Mutational analysis of a nanobody designed against a peptidyl-prolyl cis-trans isomerase

The target is a peptidyl-prolyl cis-trans isomerase from Actinomycetota: MRKTHKLALAILPIFLITACSTDGGVDSMTNQGQSSSALPEIGGTKGSKPSITAPSGQAPSTLQSKDIFIGSGKEAIATSTLEVHYTLMAWGTGQIVESSWDRGQTATFPLNGVIAGWQQGIPGMKEGGRRLLVIPPDLGYGAQGAGGAIGPNETLVFVVDLVSVI

The starting nanobody, numbered sequentially like the target, is: QLQLVESGGGLVQAGGSMRLSCAASGTYRLSYMGWHRQAPGKQRELVAKIEDGIINYDDSVKGRFTISRDNTKNTVYLQMNSLKVEDTAVYYCAARPLFPSTPLYWGQGTQVTVSS

In silico complex, binder last:
């Protein structure tokens, strides 16, 4: 005989994001800061390979996007072909997997021929910009991974420099 | 911008040999390089591939064909020995950049004709 289980109570999560407004004497807006649990810190100057601080904690379950530098040239749209520099880190290992900076050449991709995380996260970038993308596996390489360099169900950290929109 | 250029096709007698080459443009790191073929009236089928360092062959060519890769030139080769009339097809090179690309890129194809 099957035993009926008690119905679990639906839990409504109340996320109170309270920005502390008591930061007197600080000219910069630091009361919210970057969430250390959600997004890696990105360093480096424009025109050079970025540094990516290995994240800690659980990877975000949804696409995260943050402009590091805002560009001023042509805007990328869904049908664009893009010349980029990029750096890829695997969230789980904190290891840099690949970077076009290390090859000394940009790479060119049609936006409709790349992973869904790029297709969703790149539009609106302008030439000269740098964008951080934290891409969950379902918008990346999924359960299969890629080339042994990205394992199954891996969250991807991309830093993308938009060099030109073609 | 990834472009694939095949060479080496042509006419050959049954029992003969032929070597195909495919050069990939640029400095892309490739997760897939392989050969597919399409005989008249048939769907394109895998012949041989190197994917993530692992080589696979279609059963119909095992022991006769050898795929190899020169990573310094981003070039893949298909050595075809003991050719049969049924090996007649257009042979396509295929490759995929490791990141961030998702689809295979294809060459324009090279005709291989095996005469009896």
């Amino acid at each position: 005989m099957r035993k009926t289980h008690k119905l679990a109570l639906a839990i409504l999560p109340i996320f109170l994001i309270t920005a502390c407004s008591t930061d007197g004497g600080v000219d910069s807006m630091t009361n919210q800061g970057q969430s250390s649990s959600a997004l890696p810190e990105i360093g480096g100057t424009k025109g050079s390979k970025p540094s990516i601080t290995a994240p800690s904690g659980q990877a975000p379950s949804t696409l995260q996007s943050k402009d590091i530098f805002i560009g001023s040239g042509k805007e990328a749209i869904a049908t664009s072909t893009l010349e980029v520099h990029y750096t890829l880190m695997a969230w789980g290992t904190g290891q840099i997997v690949e970077s076009s900076w290390d090859r000394g050449q940009t790479a060119t991709f049609p936006l409709n021929g790349v992973i869904a995380g790029w297709q969703q996260g790149i539009p609106g970038m302008k030439e000269g910009g740098r964008r951080l993308l934290v891409i969950p596996p379902d918008l990346g390489y999924g359960a299969q991974g890629a080339g042994g360099a990205i394992g199954p169900n891996e969250t991807l950290v991309f830093v993308v420099d938009l060099v030109s929109v073609i | 911008q990834l472009q694939l250029v095949e060479s080496g096709g042509g006419l050959v007698q049954a029992g003969g040999s032929m070597r195909l080459s495919c050069a990939a443009s640029g400095t892309y790191r490739l997760s897939y390089m392989g050969w597919h073929r399409q005989a008249p009236g048939k769907q394109r089928e895998l012949v041989a591939k190197i994917e993530d360092g692992i080589i696979n062959y279609d059963d119909s060519v095992k022991g006769r064909f050898t795929i190899s890769r020169d990573n310094t030139k981003n070039t893949v080769y298909l050595q075809m020995n003991s050719l049969k009339v049924e090996d007649t097809a257009v042979y396509y090179c295929a490759a995929r950049p490791l990141f961030p690309s998702t689809p295979l890129y294809w060459g324009q194809g090279t005709q291989v004709t095996v005469s009896s």

Every structure described here, and every gain, loss or lack of change, is a computed estimate rather than a measurement.

The first trial, L98I in CDR3, ranks lower than the starting design. The nanobody's Leu98 rests against target Ala146 and hydrogen-bonds through its backbone to target Tyr141. Isoleucine branches closer to the backbone and may disturb this arrangement, but the variant has no reliably modelled pose with which to check that.

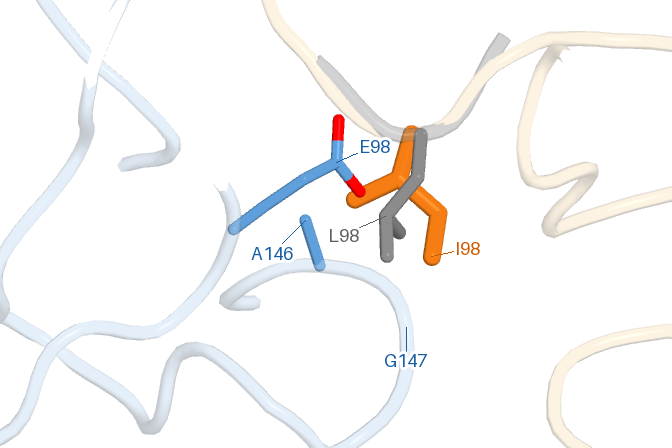
L98I beside target Glu98, Ala146 and Gly147, with the old side chain in gray, the new one in orange and target residues in blue. Here and below, any dashes link polar atoms that lie close in one sampled model; the discussion ignores those that don't recur across predictions.

F99L+S101T is predicted to weaken binding. In the starting CDR3, Phe99 sits among target Leu88, Val97, Glu98, Tyr141 and Ile150, whereas Ser101 only grazes the surface. Leucine may fit this largely hydrophobic pocket less well, although the variant cannot be placed with confidence and either mutation could be responsible.

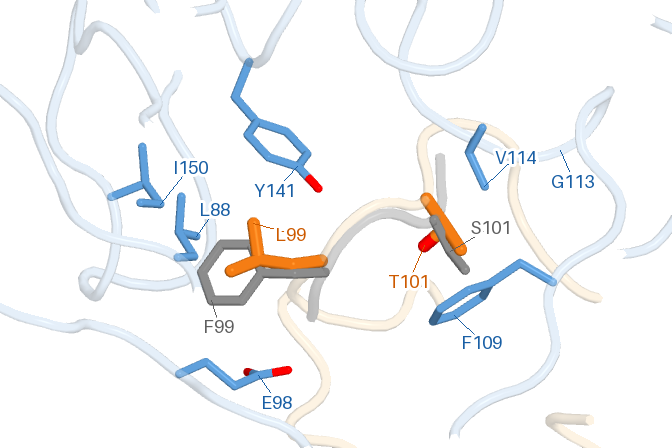
F99L+S101T with target Leu88, Phe109, Val114, Tyr141 and Ile150.

With D52P+S101I, predicted affinity decreases. Asp52 of CDR2 originally lies against target Gly147. Proline could strain that loop, or isoleucine could crowd CDR3, but the modelled complex is too uncertain to tell.

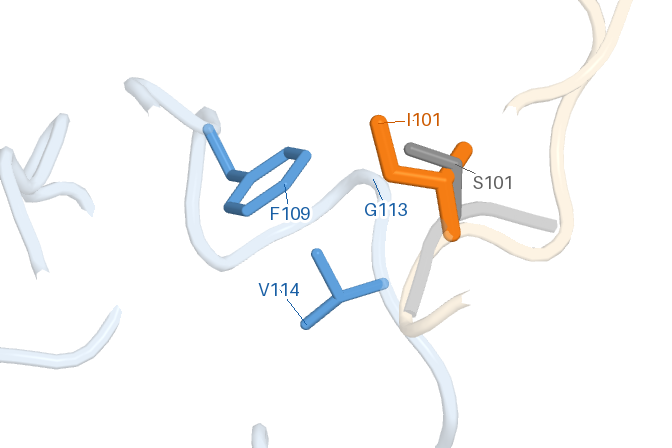
S101I near target Phe109, Gly113 and Val114.

R29K+S101R is predicted to be tolerated, ranking about level with the start. Arg29 of CDR1 forms a salt bridge with target Glu98 and a hydrogen bond to the backbone of target Val97; lysine scarcely reaches either. The new Arg101 leans on target Tyr141 and makes a backbone hydrogen bond with target Val114. Gains and losses may cancel, and neither mutation is kept.

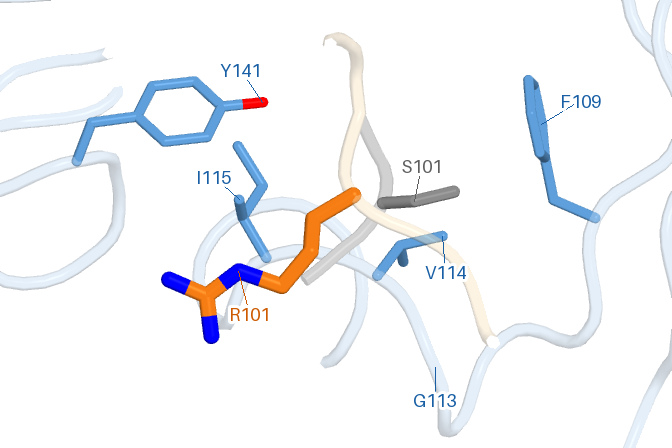
S101R among target Phe109, Val114, Ile115 and Tyr141.

F99P+Y105F leaves predicted affinity essentially unchanged. Pro99 gives up target Val97 and Glu98 but keeps Leu88, Tyr141 and Ile150, and its backbone gains a hydrogen bond to target Tyr86, which may compensate. The nanobody's Tyr105 only brushes target Phe109 and Pro110, and phenylalanine there makes no lasting contact. The pair is not carried forward.

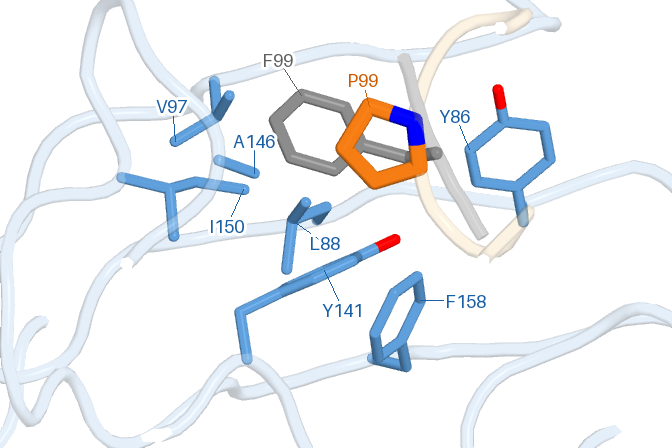
F99P with target Tyr86, Leu88, Tyr141 and Ile150.

The combination F99L+Y105V ranks lower and yields no dependable pose. Both variants carrying Leu99 have now fallen behind the start, which suggests that leucine is a poor substitute for the ring, though neither tests it alone.

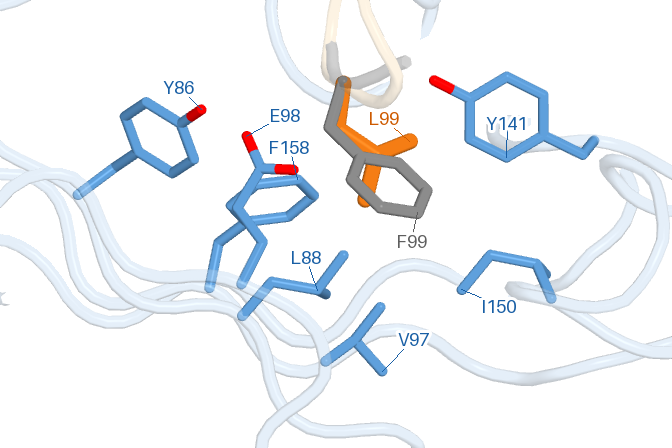
F99L surrounded by target Tyr86, Leu88, Val97, Tyr141 and Ile150.

F99P+S101A ranks about the same as the start. Pro99 again meets target Tyr86, Leu88, Tyr141 and Ile150, and the backbone of Ala101 hydrogen-bonds to target Tyr141. The nanobody shifts, however, and CDR1 loses hydrogen bonds to target Arg103 and Thr108, perhaps offsetting the gains. The start remains the best design so far.

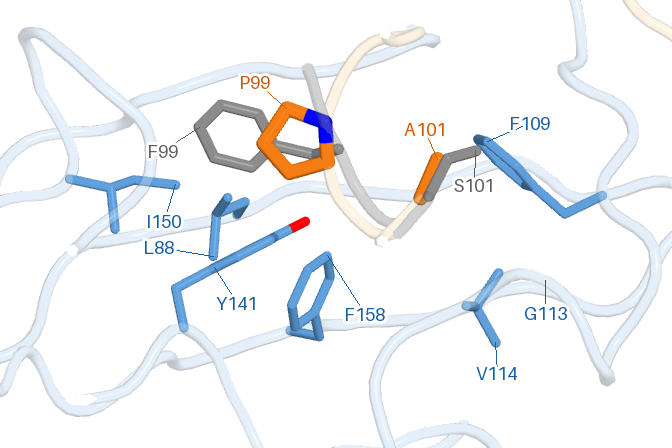
F99P+S101A beside target Leu88, Phe109, Val114 and Tyr141.

F99Y+S101G is predicted to be damaging. It adds a hydroxyl to the ring that occupies the target pocket and probably makes CDR3 more flexible. Without a trustworthy pose, contacts cannot separate these effects.

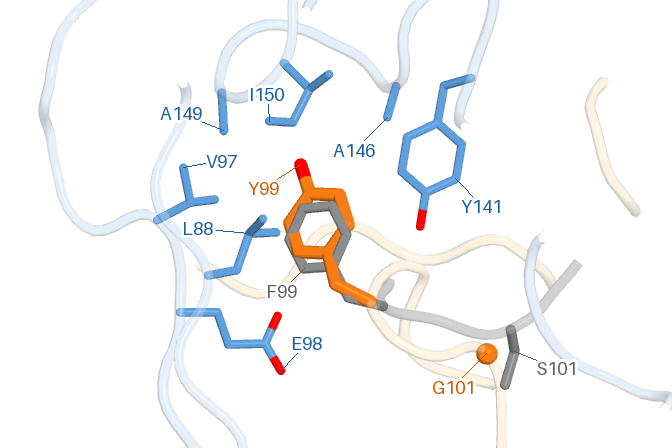
F99Y+S101G with target Leu88, Val97, Tyr141 and Ile150.

F99Y alone also decreases predicted affinity, so tyrosine needs no help from glycine to lower the rank. The binding geometry is again unresolved, but the hydroxyl plausibly lacks room or a polar partner near target Leu88, Val97 and Ile150.

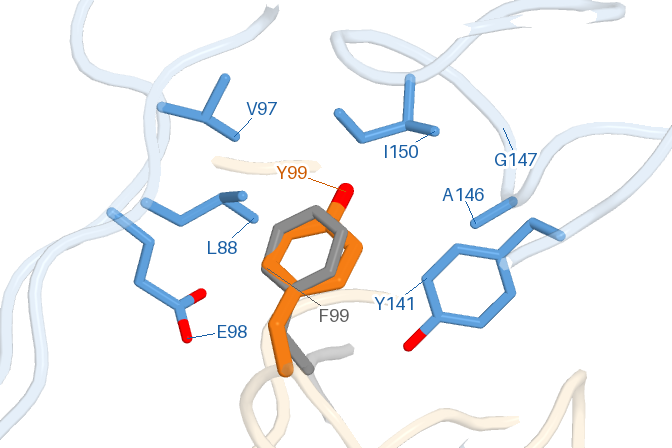
F99Y among target Leu88, Val97, Glu98, Tyr141 and Ile150.

P100M+P103H is predicted to strengthen binding. Pro100 of CDR3 lies against target Phe109, Val114 and Trp118, with a backbone hydrogen bond to Ile115. Methionine preserves these contacts, reaches target Tyr86 and Phe158, and adds a backbone hydrogen bond to Tyr141. The nanobody's His103 sits on target Gly113, as proline did. Meanwhile its Arg29 and Leu98 lose their hydrogen bonds to target Val97 and Tyr141, respectively. This trial cannot apportion the benefit, and both mutations enter the best design so far.

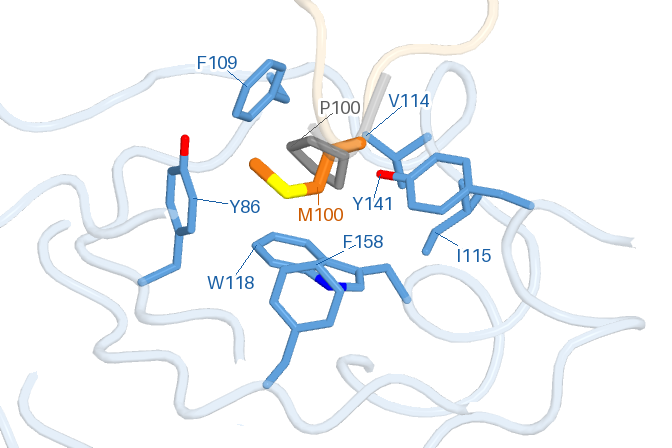
P100M with target Tyr86, Phe109, Val114, Trp118 and Phe158.

On this new background, Y28N ranks far lower. Tyr28 of CDR1 covers target Ala107 and Phe109 and hydrogen-bonds to the backbone of Thr108. A short, polar asparagine probably cannot supply the same packing, and no credible pose emerges.

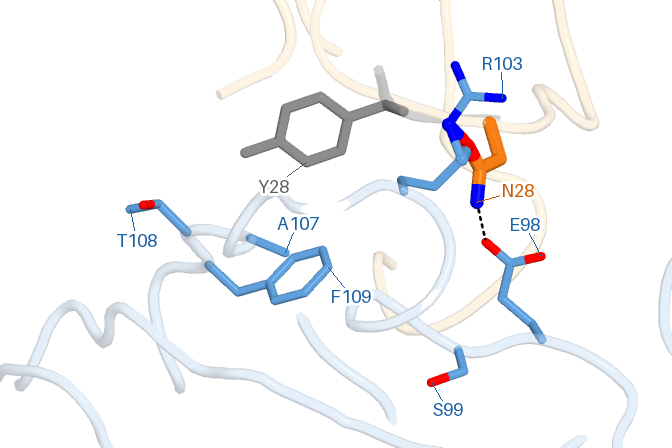
Y28N near target Arg103, Ala107, Thr108 and Phe109.

Y28I is predicted to weaken binding greatly, and its placement is likewise uncertain. Hydrophobicity alone therefore seems insufficient against target Ala107 and Phe109; the reach, flat ring or hydrogen bonding of tyrosine may be needed.

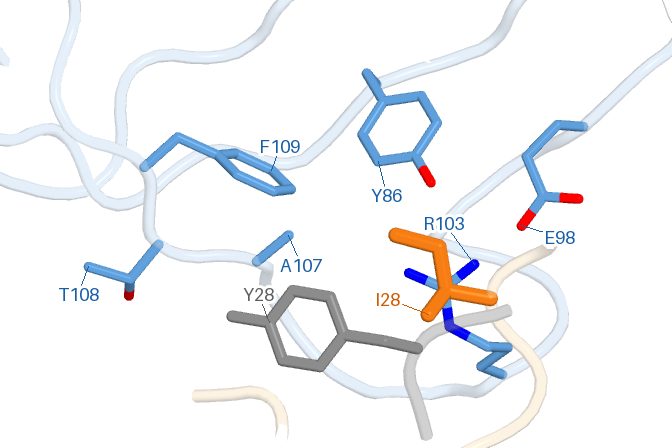
Y28I beside target Ala107, Thr108 and Phe109.

Predicted affinity decreases with T27V+Y105L. Thr27 of CDR1 touches target Arg103 and hydrogen-bonds to target Gln105 through both backbone and side chain. Valine has a similar shape but no hydroxyl, which could explain the loss. However, the variant has no reliable pose, and replacing the nanobody's peripheral Tyr105 may also contribute.

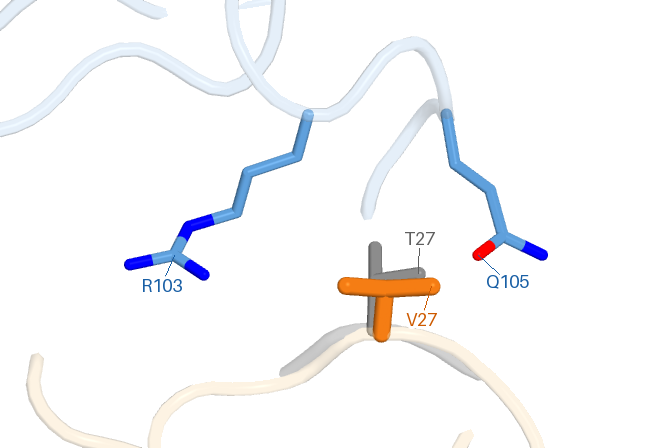
T27V, laid onto the earlier design's pose, with target Arg103 and Gln105.

The reversion M100P ranks far higher and becomes the best design so far. Proline surrenders methionine's extra contacts but retains target Phe109, Val114, Trp118 and the backbone bond to Ile115. Its neighbor Phe99 gains a backbone hydrogen bond to target Tyr86 and regains contact with Ile150, so proline's rigidity may hold the loop in a more suitable shape. This design differs from the start only by P103H, which isolates histidine as the source of the earlier gain. Its contact with target Gly113, shared with the original proline, does not explain why.

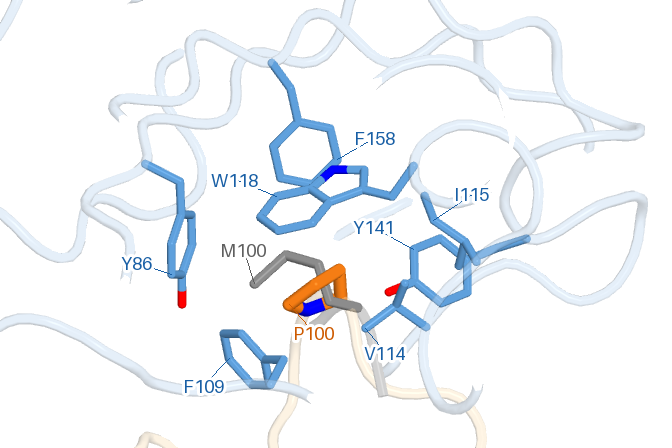
M100P among target Tyr86, Phe109, Val114, Ile115 and Trp118.

Y28T is predicted to be strongly damaging. Threonine makes no persistent contact, forfeiting the packing against target Ala107 and Phe109 and the hydrogen bond to Thr108. A new bond from the nanobody's Asp52 to the backbone of target Gly147 evidently does not compensate. Like asparagine and isoleucine, threonine may simply be too short.

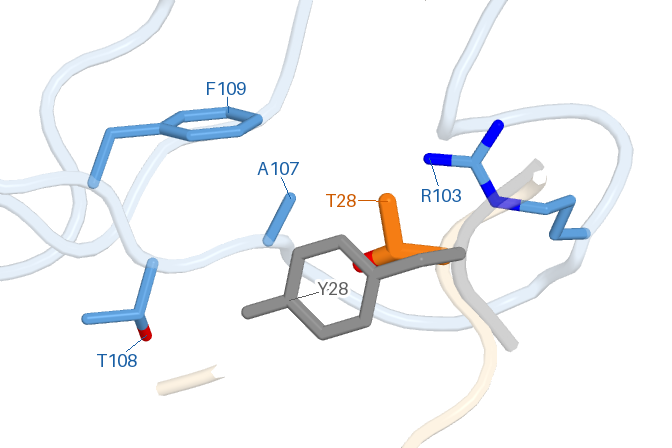
Y28T with target Arg103, Ala107, Thr108 and Phe109.

F99P, now on its own, decreases predicted affinity sharply. In the best design so far, Phe99 contacts target Leu88, Val97, Glu98, Tyr141, Ala146, Ala149 and Ile150 and hydrogen-bonds to Tyr86. Proline keeps only Leu88 and Tyr141. Its earlier tolerance came with partner mutations and a different background, where it gained the Tyr86 bond that it loses here, so its effect appears to depend on context.

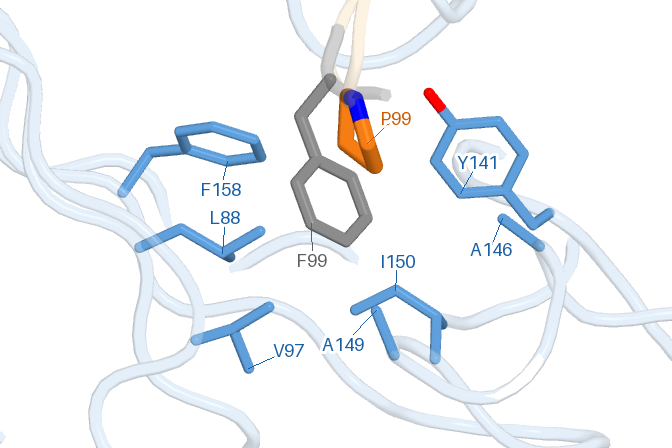
F99P beside target Leu88, Val97, Tyr141, Ala149 and Ile150.

F99R ranks far lower. Arginine retains several of the pocket contacts and adds a salt bridge with target Glu98 and a hydrogen bond to the backbone of target Ala146. The cost of placing a charge among hydrophobic residues may outweigh these additions. The nanobody's Gln1 and Thr27 also lose their hold on target Thr108 and Arg103, respectively.

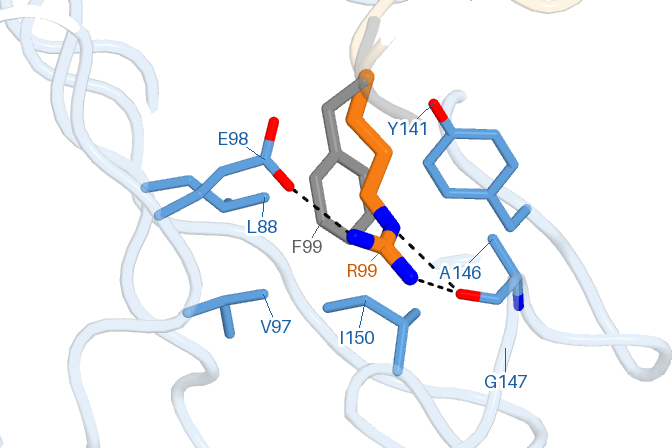
F99R with target Leu88, Glu98, Tyr141, Ala146 and Ile150.

L98R is predicted to be advantageous and is kept. By this stage the nanobody's Leu98 only skims the target, whereas arginine forms a salt bridge with target Glu98. The nanobody's Arg29 loses its own bridge to that glutamate, suggesting that position 98 is the better place from which to pair with the charge, while leaving Phe99 in its pocket.

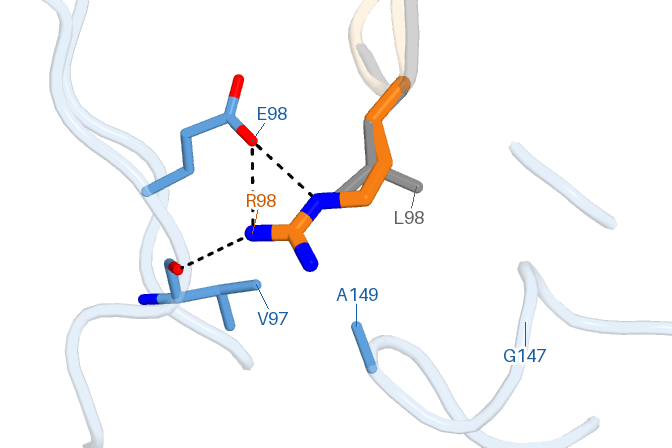
L98R near target Val97, Glu98, Gly147 and Ala149.

The best design overall carries L98R+P103H, ranks far higher than the start and has a confidently predicted interface. Its sequence is: QLQLVESGGGLVQAGGSMRLSCAASGTYRLSYMGWHRQAPGKQRELVAKIEDGIINYDDSVKGRFTISRDNTKNTVYLQMNSLKVEDTAVYYCAARPRFPSTHLYWGQGTQVTVSS

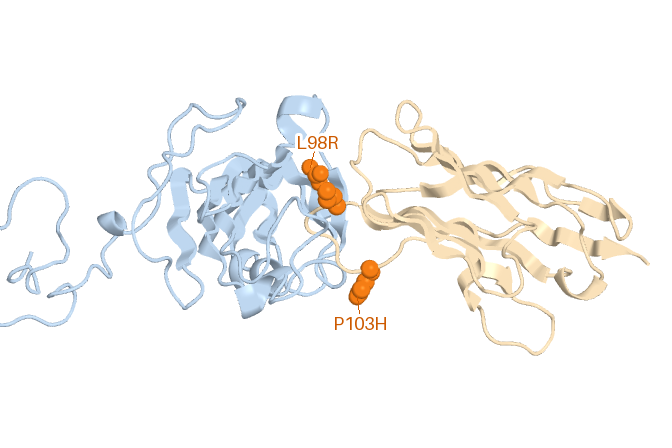
The whole final complex, with the target in pale blue, the nanobody in pale orange and the side chains of L98R+P103H as orange spheres.

The predictions favor a binder whose CDR3 fits the target's hydrophobic surface with rings. Phenylalanine is preferred at position 99, in the pocket lined by target Leu88, Val97, Tyr141 and Ile150, and proline at 100, against target Phe109, Val114 and Trp118. Backbone hydrogen bonds from Pro100 and Thr102 to target Ile115 and Gly113 accompany this packing. Arginine at binder position 98 pairs with target Glu98, and histidine is favored at 103 for reasons the contacts leave open. In CDR1, the predictions favor Tyr28 across target residues 107 to 109 and, less certainly, a hydrogen-bonding threonine at 27.

They disfavor smaller side chains at binder position 28, methionine at 100, isoleucine at 98, and tyrosine, arginine or probably leucine at 99, where proline is tolerated only in some contexts. Extra contacts alone are a poor guide: Met100 and Arg99 both add interactions, yet each ranks far below the ring it replaces.